Editing a nanobody against a colicin D immunity domain protein

The target was a colicin D immunity protein domain-containing protein from Aneurinibacillus.

Target sequence: MNEEMKKLIQKYLNNEIDIESFSYDFPSLVYDWKHDDVPEEIVDAVGDISEACCNYEPNDDIRAEDEMYLNEKQVRKITEEKYNLILNLGKK

Starting nanobody, numbered sequentially like the target: QVQLQESGGGLVQAGGSLRLSCAASGSIRRIFEMGWYRQAPGKLRELVAAIRNHAKTDYADSVKGRFTISRDNAKNTVYLQMNSLKAEDTAVYYCNAITFRGAYPTDYWGQGTQVTVSS

Co-folded model of the target and the binder:
Amino acid sequence: MNEEMKKLIQKYLNNEIDIESFSYDFPSLVYDWKHDDVPEEIVDAVGDISEACCNYEPNDDIRAEDEMYLNEKQVRKITEEKYNLILNLGKK
Amino acid sequence: QVQLQESGGGLVQAGGSLRLSCAASGSIRRIFEMGWYRQAPGKLRELVAAIRNHAKTDYADSVKGRFTISRDNAKNTVYLQMNSLKAEDTAVYYCNAITFRGAYPTDYWGQGTQVTVSS
Repeated sequence: MNEEMKKLIQKYLNNEIDIESFSYDFPSLVYDWKHDDVPEEIVDAVGDISEACCNYEPNDDIRAEDEMYLNEKQVRKITEEKYNLILNLGKK
Repeated sequence: QVQLQESGGGLVQAGGSLRLSCAASGSIRRIFEMGWYRQAPGKLRELVAAIRNHAKTDYADSVKGRFTISRDNAKNTVYLQMNSLKAEDTAVYYCNAITFRGAYPTDYWGQGTQVTVSS
């Protein structure tokens, strides 16, 4: 995970940016990310955050149509859990 | 595993309008973004318009105010309404879809549709 991604996650978790900005910008960073030499566990955790962003759907009626869609609480929870996992893996 | 079928291209006079359509099939639930790119002979392919979930859009400066991208989720189809067409809009227009699996993006492209704007 590069510094740009880390900074964006920190801004979101610290409420400096909202879910609309985060869910739009974070997948764009992952799209450009070169991770051939990154440990697979970190790649998977970053990917989980990106998929949560992609599946974020604020419209209750649309979200009810598919279990894959997530509300903001779910996206925040996944982001927190996976970010903490990435930090712990980086200390090893 | 996404197939894209474009339609709506053709010959039109300057000042005229065209509407391009792109129907997506296959693994469509993993589509993060759909969009239109164009390429004129001897030039690089350039973004025209893109649309993401929640109807967030992005446009090239050269088409802002003239082109509108929209999405019909029921038909899994993205449209490009092109108004006030100019000769410099002449190009092959390609539909694009981007899917994600984890941290692994994949781009899919249509075959292209020719738009020719005559004076």

All structures and binding effects here were computed rather than measured, so they could be mistaken.

The first round changed the binder's Phe32 to Gly in CDR1, where the ring had rested against the target's Pro27 and Cys54. As for binding, the variant ended up with a weaker prediction than the starting design, which stayed the reference, the best design so far. Glycine made no lasting contact, and the binder's Arg29, Phe100 and Ala103 each lost a contact too. The ring probably both covered a nonpolar patch and steadied the surrounding loops.

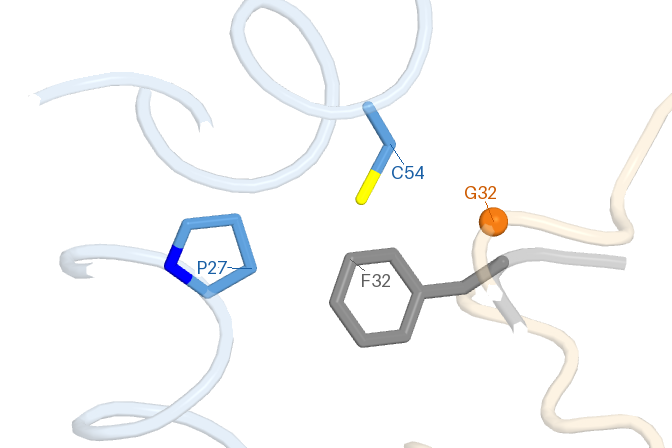
Phe32 to Gly beside the target's Pro27 and Cys54, with the old side chain in gray, the new residue in orange and target residues in blue. Throughout, dashed lines are the polar contacts of just the one model drawn; the description keeps to bonds found in a majority of the models.

Next came Phe32 to Ile, at the same spot against the target's Pro27 and Cys54. Here was the deal with this variant: it was predicted to bind far worse. The complex could not be modelled reliably. Being hydrophobic was apparently not enough, perhaps because a branched side chain fitted poorly where a flat ring had lain.

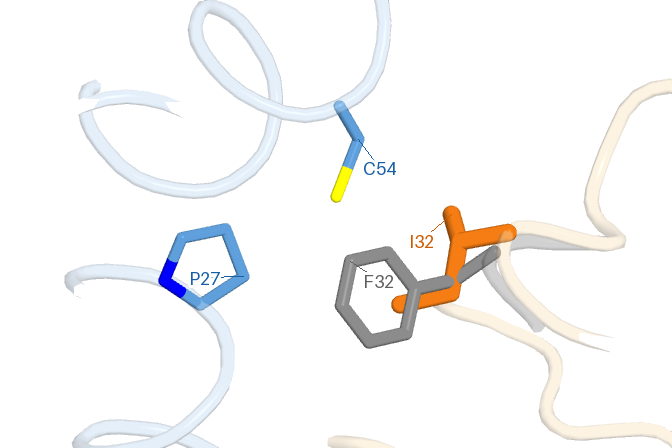
Phe32 to Ile, overlaid on the reference pose near the target's Pro27 and Cys54.

Two CDR2 swaps followed, Asn53 to His and His54 to Ile. Both old residues hydrogen-bonded to the target's backbone, Asn53 at Cys54 and His54 at Tyr56, and the histidine also leaned on Tyr56, Glu57 and Pro58. With this pair included, the binder was expected to outbind the reference, and it took over that role. His53 bonded to the target's backbone at Cys53, Cys54 and Tyr56 and rested on Cys54, while Ile54 lay against Glu20, Tyr56 and Pro58. The pair plausibly divided the work well, one supplying hydrogen bonds and the other nonpolar surface, though neither was tested alone.

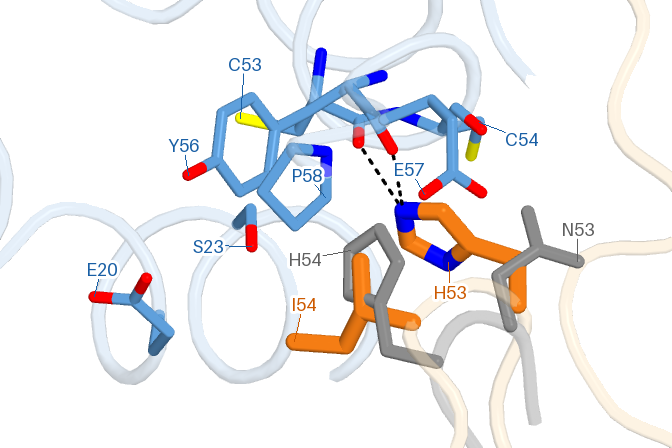
Asn53 to His and His54 to Ile among the target's Glu20, Cys53, Cys54, Tyr56 and Pro58.

In CDR3, one round combined Arg101 to Tyr, Gly102 to Asn and Tyr104 to Leu. Arg101 only grazed the target's Glu51, Gly102 bonded to it through its backbone, and Tyr104 lay on His35 and Val43. The swaps seemed to diminish predicted affinity sharply. No trustworthy pose emerged. The loop may have needed glycine's flexibility or tyrosine's broad ring.

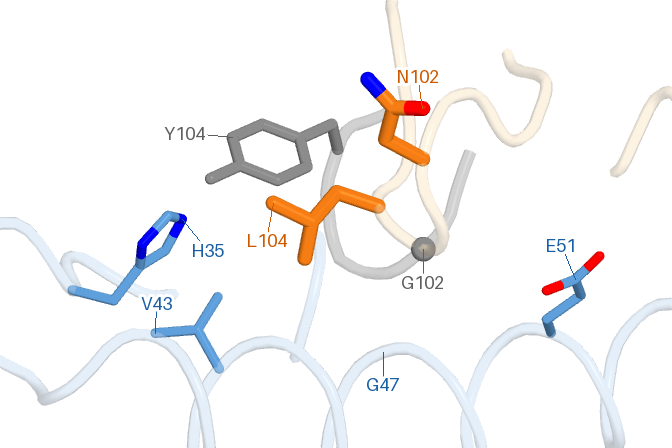
Gly102 to Asn and Tyr104 to Leu near the target's His35, Val43 and Glu51.

The next variant carried Phe32 to Tyr, Gly102 to Ser and Asp107 to Trp. Phe32 now touched the target's Tyr24 as well as Pro27 and Cys54, Gly102 bonded to Glu51, and CDR3's Asp107 bonded to and rested on Tyr31. These changes rendered the binder much less potent in the prediction. Its placement was uncertain. All three added bulk at existing contacts, so crowding was a possible cause.

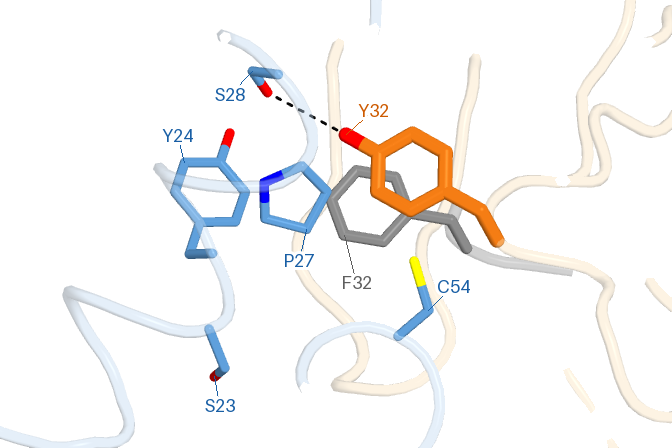
Phe32 to Tyr beside the target's Tyr24, Pro27 and Cys54.

Pro105 to Asp and Asp107 to Tyr altered two CDR3 residues that lay against the target's Tyr31, with Asp107 also hydrogen-bonding to it. The binder ended up with far worse predicted binding. With no dependable structure to inspect, one guess was that losing both proline's stiffness and the original aspartate loosened the loop around that tyrosine.

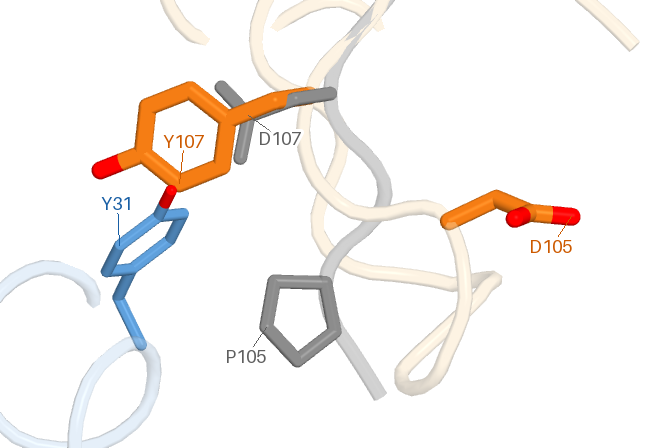
Pro105 to Asp and Asp107 to Tyr, overlaid on the reference pose at the target's Tyr31.

Another CDR3 round paired Phe100 to Leu with Pro105 to Glu. Phe100 spanned the target's Pro27, Val30, Tyr31 and Cys54, while Pro105 touched Tyr31. This variant was modelled as binding much more weakly. Both new residues touched only Tyr31. The binder's Phe32 shifted from Cys54 toward Ser28 and Tyr31, and His53 and Ile54 lost some packing. Leucine was probably too small to span the patch, although the glutamate may have contributed.

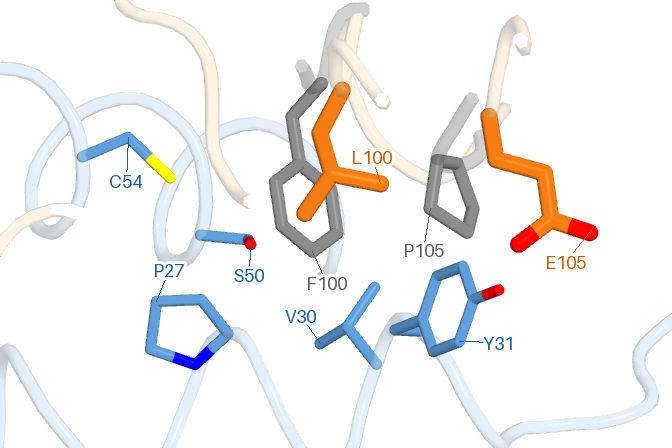
Phe100 to Leu and Pro105 to Glu by the target's Pro27, Val30, Tyr31 and Cys54.

Arg30 to Gln, His53 to Asp and Ala103 to Gly changed one residue in each CDR. Arg30 lay on the target's Cys54 and Tyr69, His53 held the backbone around Cys54, and Ala103 nestled against Trp33 and His35, with a backbone bond to the latter. With these swaps included, the binder was expected to fall far short of the reference. No convincing complex formed in the model. Removing a positive charge and adding a negative one may have suited this acidic target poorly.

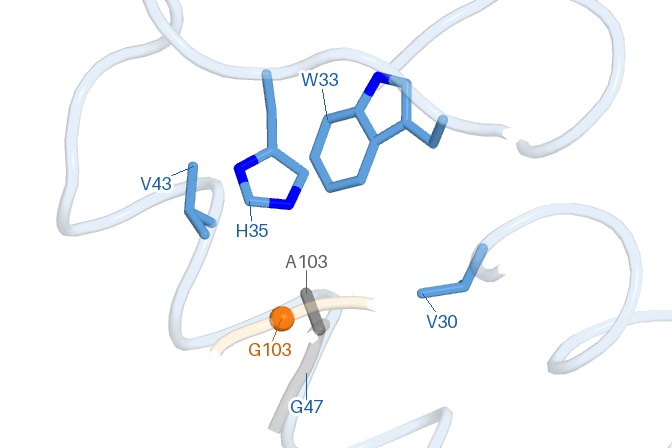
Ala103 to Gly, overlaid on the reference pose near the target's Trp33 and His35.

Asp107 to Leu was tried alone, replacing the side chain that bonded to and rested on the target's Tyr31. It seemed to reduce predicted affinity. Leucine found no stable contact. Though similar in size to aspartate, it cannot accept a hydrogen bond from a tyrosine hydroxyl, which suggested that the polar interaction mattered.

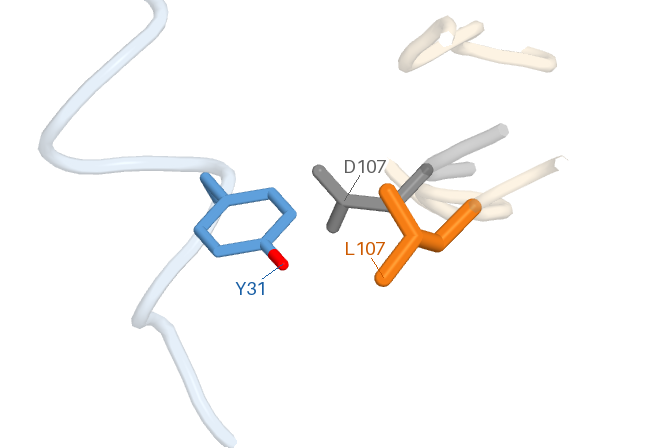
Asp107 to Leu next to the target's Tyr31.

Then came Ala55 to Gly in CDR2, with Ile98 to Val and Arg101 to Ser in CDR3. Ala55 had no regular partner, Ile98 touched the target's Tyr31, and Arg101 brushed Glu51. The trio rendered the binder more potent in the prediction, and it became the reference. Gly55 stayed clear of the target, Val98 still touched Tyr31, and Ser101 still skimmed Glu51, so the contacts did not explain the gain.

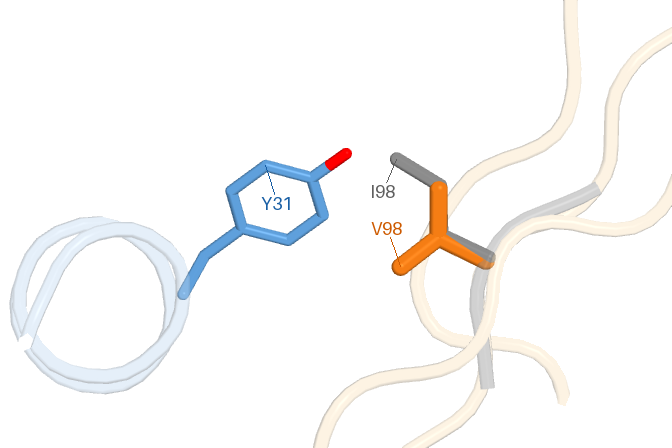
Ile98 to Val against the target's Tyr31.

The following round made Ile54 to Gln and Tyr104 to Arg. Ile54 sat on the target's Glu20, Tyr56 and Pro58, and Tyr104 on His35. The binder ended up far weaker in the model. Arg104 still touched His35, but Gln54 left its patch for Tyr24. The binder's Arg52 and Lys56 gained contacts, while Arg30 lost its bond to the target's Tyr56 backbone and its salt bridge to Glu57, and Phe32 lost Tyr24. Giving up the nonpolar anchor may have let that side slip, though the two swaps could not be separated.

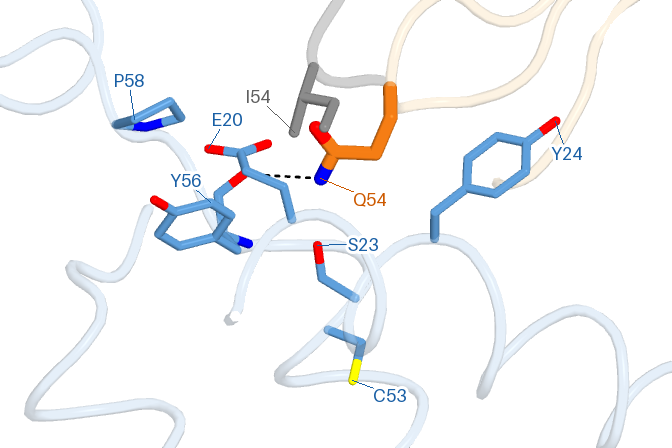
Ile54 to Gln near the target's Glu20, Tyr24, Tyr56 and Pro58.

Arg52 to Pro replaced a CDR2 residue that lay against the target's Tyr24. Here was the deal this time: predicted binding improved, and the variant became the reference. Proline kept the Tyr24 contact, while the binder's Arg30 lost touch with the target's Asn55 and His53 with Ser23. Since the contacts offered no explanation, one possibility was that proline stiffened CDR2 in a useful shape.

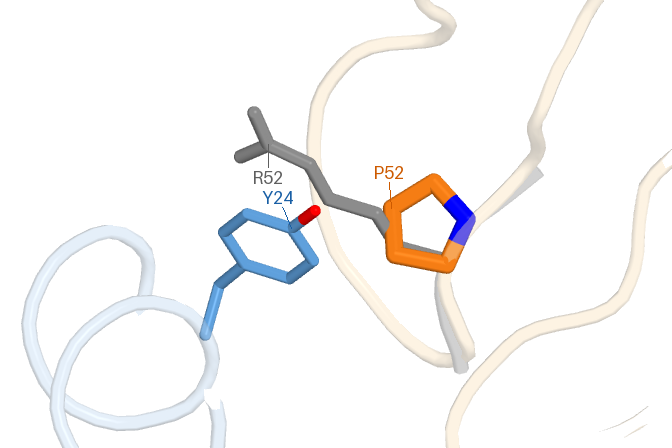
Arg52 to Pro beside the target's Tyr24.

His53 to Ile, Ser101 to Asp and Pro105 to Ala came together next. His53 bonded to the target's Cys53 backbone and touched Cys54, Ser101 grazed Glu51, and Pro105 rested on Tyr31. With all three included, the binder was expected to underperform the reference badly. Its position could not be pinned down. Isoleucine's side chain cannot hydrogen-bond, and an aspartate near Glu51 might have been repelled.

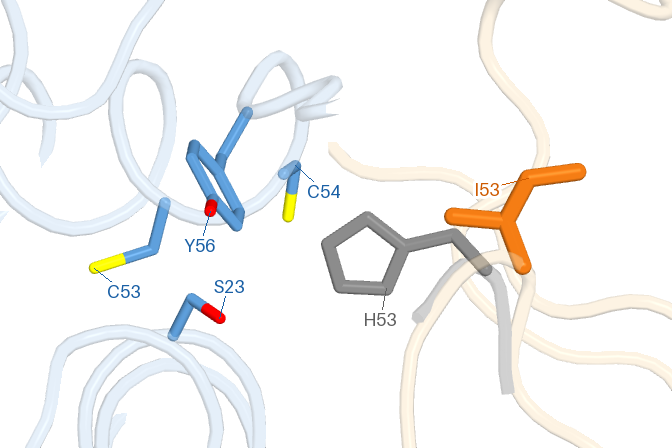
His53 to Ile near the target's Cys53, Cys54 and Tyr56.

Another round tried His53 to Tyr, at the target's Cys53 and Cys54, with Val98 to Ile, at Tyr31. The pair seemed to cut predicted affinity severely. There was no reliable pose. Isoleucine had been accommodated at 98 in earlier references, so suspicion fell on tyrosine, perhaps too long to reproduce histidine's backbone bond.

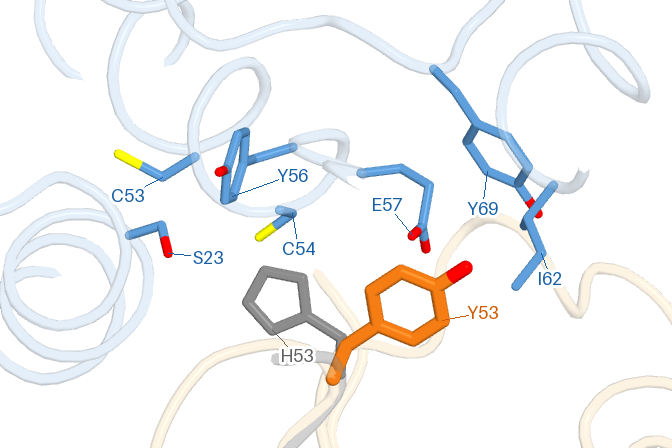
His53 to Tyr, overlaid on the reference pose by the target's Cys53, Cys54 and Tyr56.

Phe32 to Arg, Tyr104 to Phe and Asp107 to Val followed. The old residues touched, respectively, the target's Tyr24, Pro27 and Cys54; His35 and Val43; and Tyr31, with a hydrogen bond. The swaps rendered the binder far less potent in the model. Its docking was unresolved, but two of the changes removed residues that single swaps had already suggested were valuable, Phe32 and Asp107.

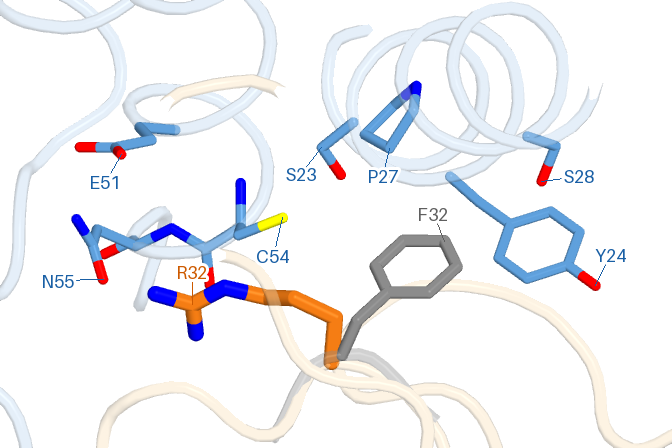
Phe32 to Arg, overlaid on the reference pose near the target's Tyr24, Pro27 and Cys54.

Ile54 to Leu was paired with Phe100 to Arg. Ile54 covered the target's Glu20, Tyr56 and Pro58, and Phe100 covered Pro27, Val30, Tyr31 and Cys54. The binder ended up predicted to bind much worse. No credible arrangement appeared. Placing a charge on a largely nonpolar patch looked a likelier cause than the modest leucine swap.

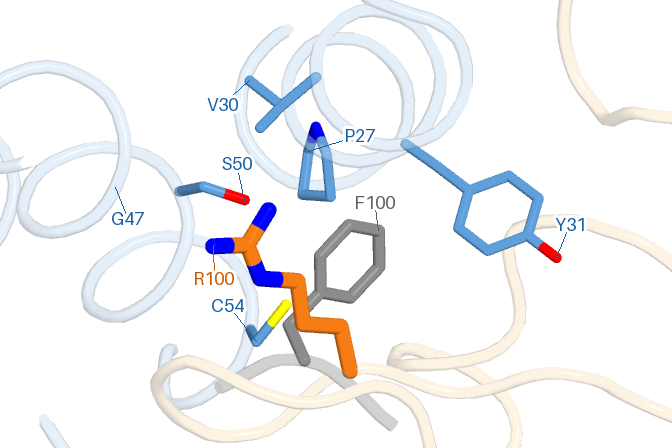
Phe100 to Arg among the target's Pro27, Val30, Tyr31 and Cys54.

Phe32 to Trp, Ile54 to Arg and Phe100 to Val changed both rings on the target's Pro27 and Cys54, along with the residue on Glu20, Tyr56 and Pro58. This variant was computed to bind far worse. Trp32 added a contact with Ser28, and Arg54 gained a salt bridge to Glu20 and bonds to Ser23 and the Tyr56 backbone. But Val100 reached only Cys54, the binder's Arg30 lost its polar links to Tyr56 and Glu57, and its Arg29 traded the target's Glu51 for Asp66. The new bonds apparently could not repay those losses.

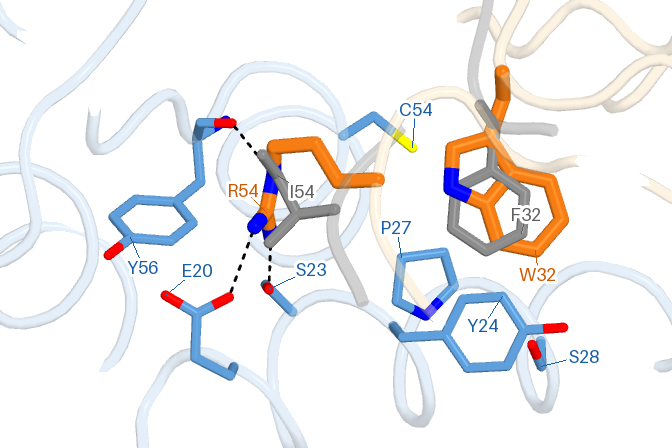
Phe32 to Trp and Ile54 to Arg near the target's Glu20, Ser23, Pro27, Ser28 and Tyr56.

His53 to Tyr returned alongside Ser101 to Thr and Ala103 to Arg. His53 held the target's Cys53 and Cys54, Ser101 brushed Glu51, and Ala103 fitted against Trp33 and His35. With these included, the binder was expected to trail the reference by a wide margin. The pose was again uncertain. Tyrosine may have disrupted the backbone bond, or arginine may have overfilled alanine's niche.

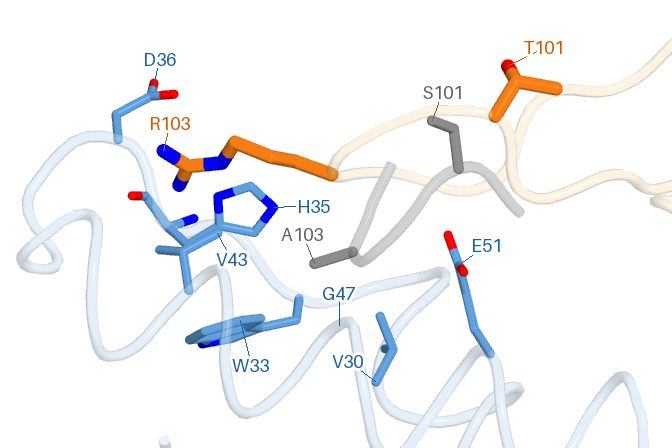
Ala103 to Arg and Ser101 to Thr, overlaid on the reference pose near the target's Trp33, His35 and Glu51.

The best design overall carried Arg52 to Pro, Asn53 to His, His54 to Ile, Ala55 to Gly, Ile98 to Val and Arg101 to Ser. It was predicted to bind far better than the start, with a confidently modelled interface.

Final sequence: QVQLQESGGGLVQAGGSLRLSCAASGSIRRIFEMGWYRQAPGKLRELVAAIPHIGKTDYADSVKGRFTISRDNAKNTVYLQMNSLKAEDTAVYYCNAVTFSGAYPTDYWGQGTQVTVSS

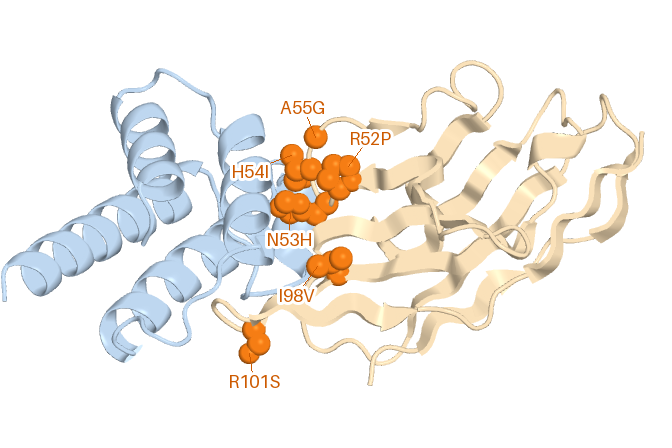
The final complex, with the target in pale blue, the binder in pale orange and side chains that differ from the start as orange spheres.

For this target, the predictions favored phenylalanines at binder positions 32 and 100, covering the patch around the target's Pro27 and Cys54. In CDR2 they favored proline at 52 against Tyr24, histidine at 53 bonding to the target's backbone, and nonpolar isoleucine at 54 on Tyr56 and Pro58. The target's Tyr31 was best served by the binder's Val98, Pro105 and hydrogen-bonding Asp107. The binder's small Gly102 and Ala103, with aromatic Tyr104, fitted the surface formed by Glu51, Trp33, His35 and Val43, while its Arg29 and Arg30 paired with the target's Glu51 and Glu57.

The predictions argued against replacing either phenylalanine, making 107 hydrophobic, enlarging 102 or 103, or trading nonpolar packing for extra polar bonds. The evidence was most direct at 32, 52 and 107, where swaps were tried alone, and elsewhere rested on combinations and modelled contacts.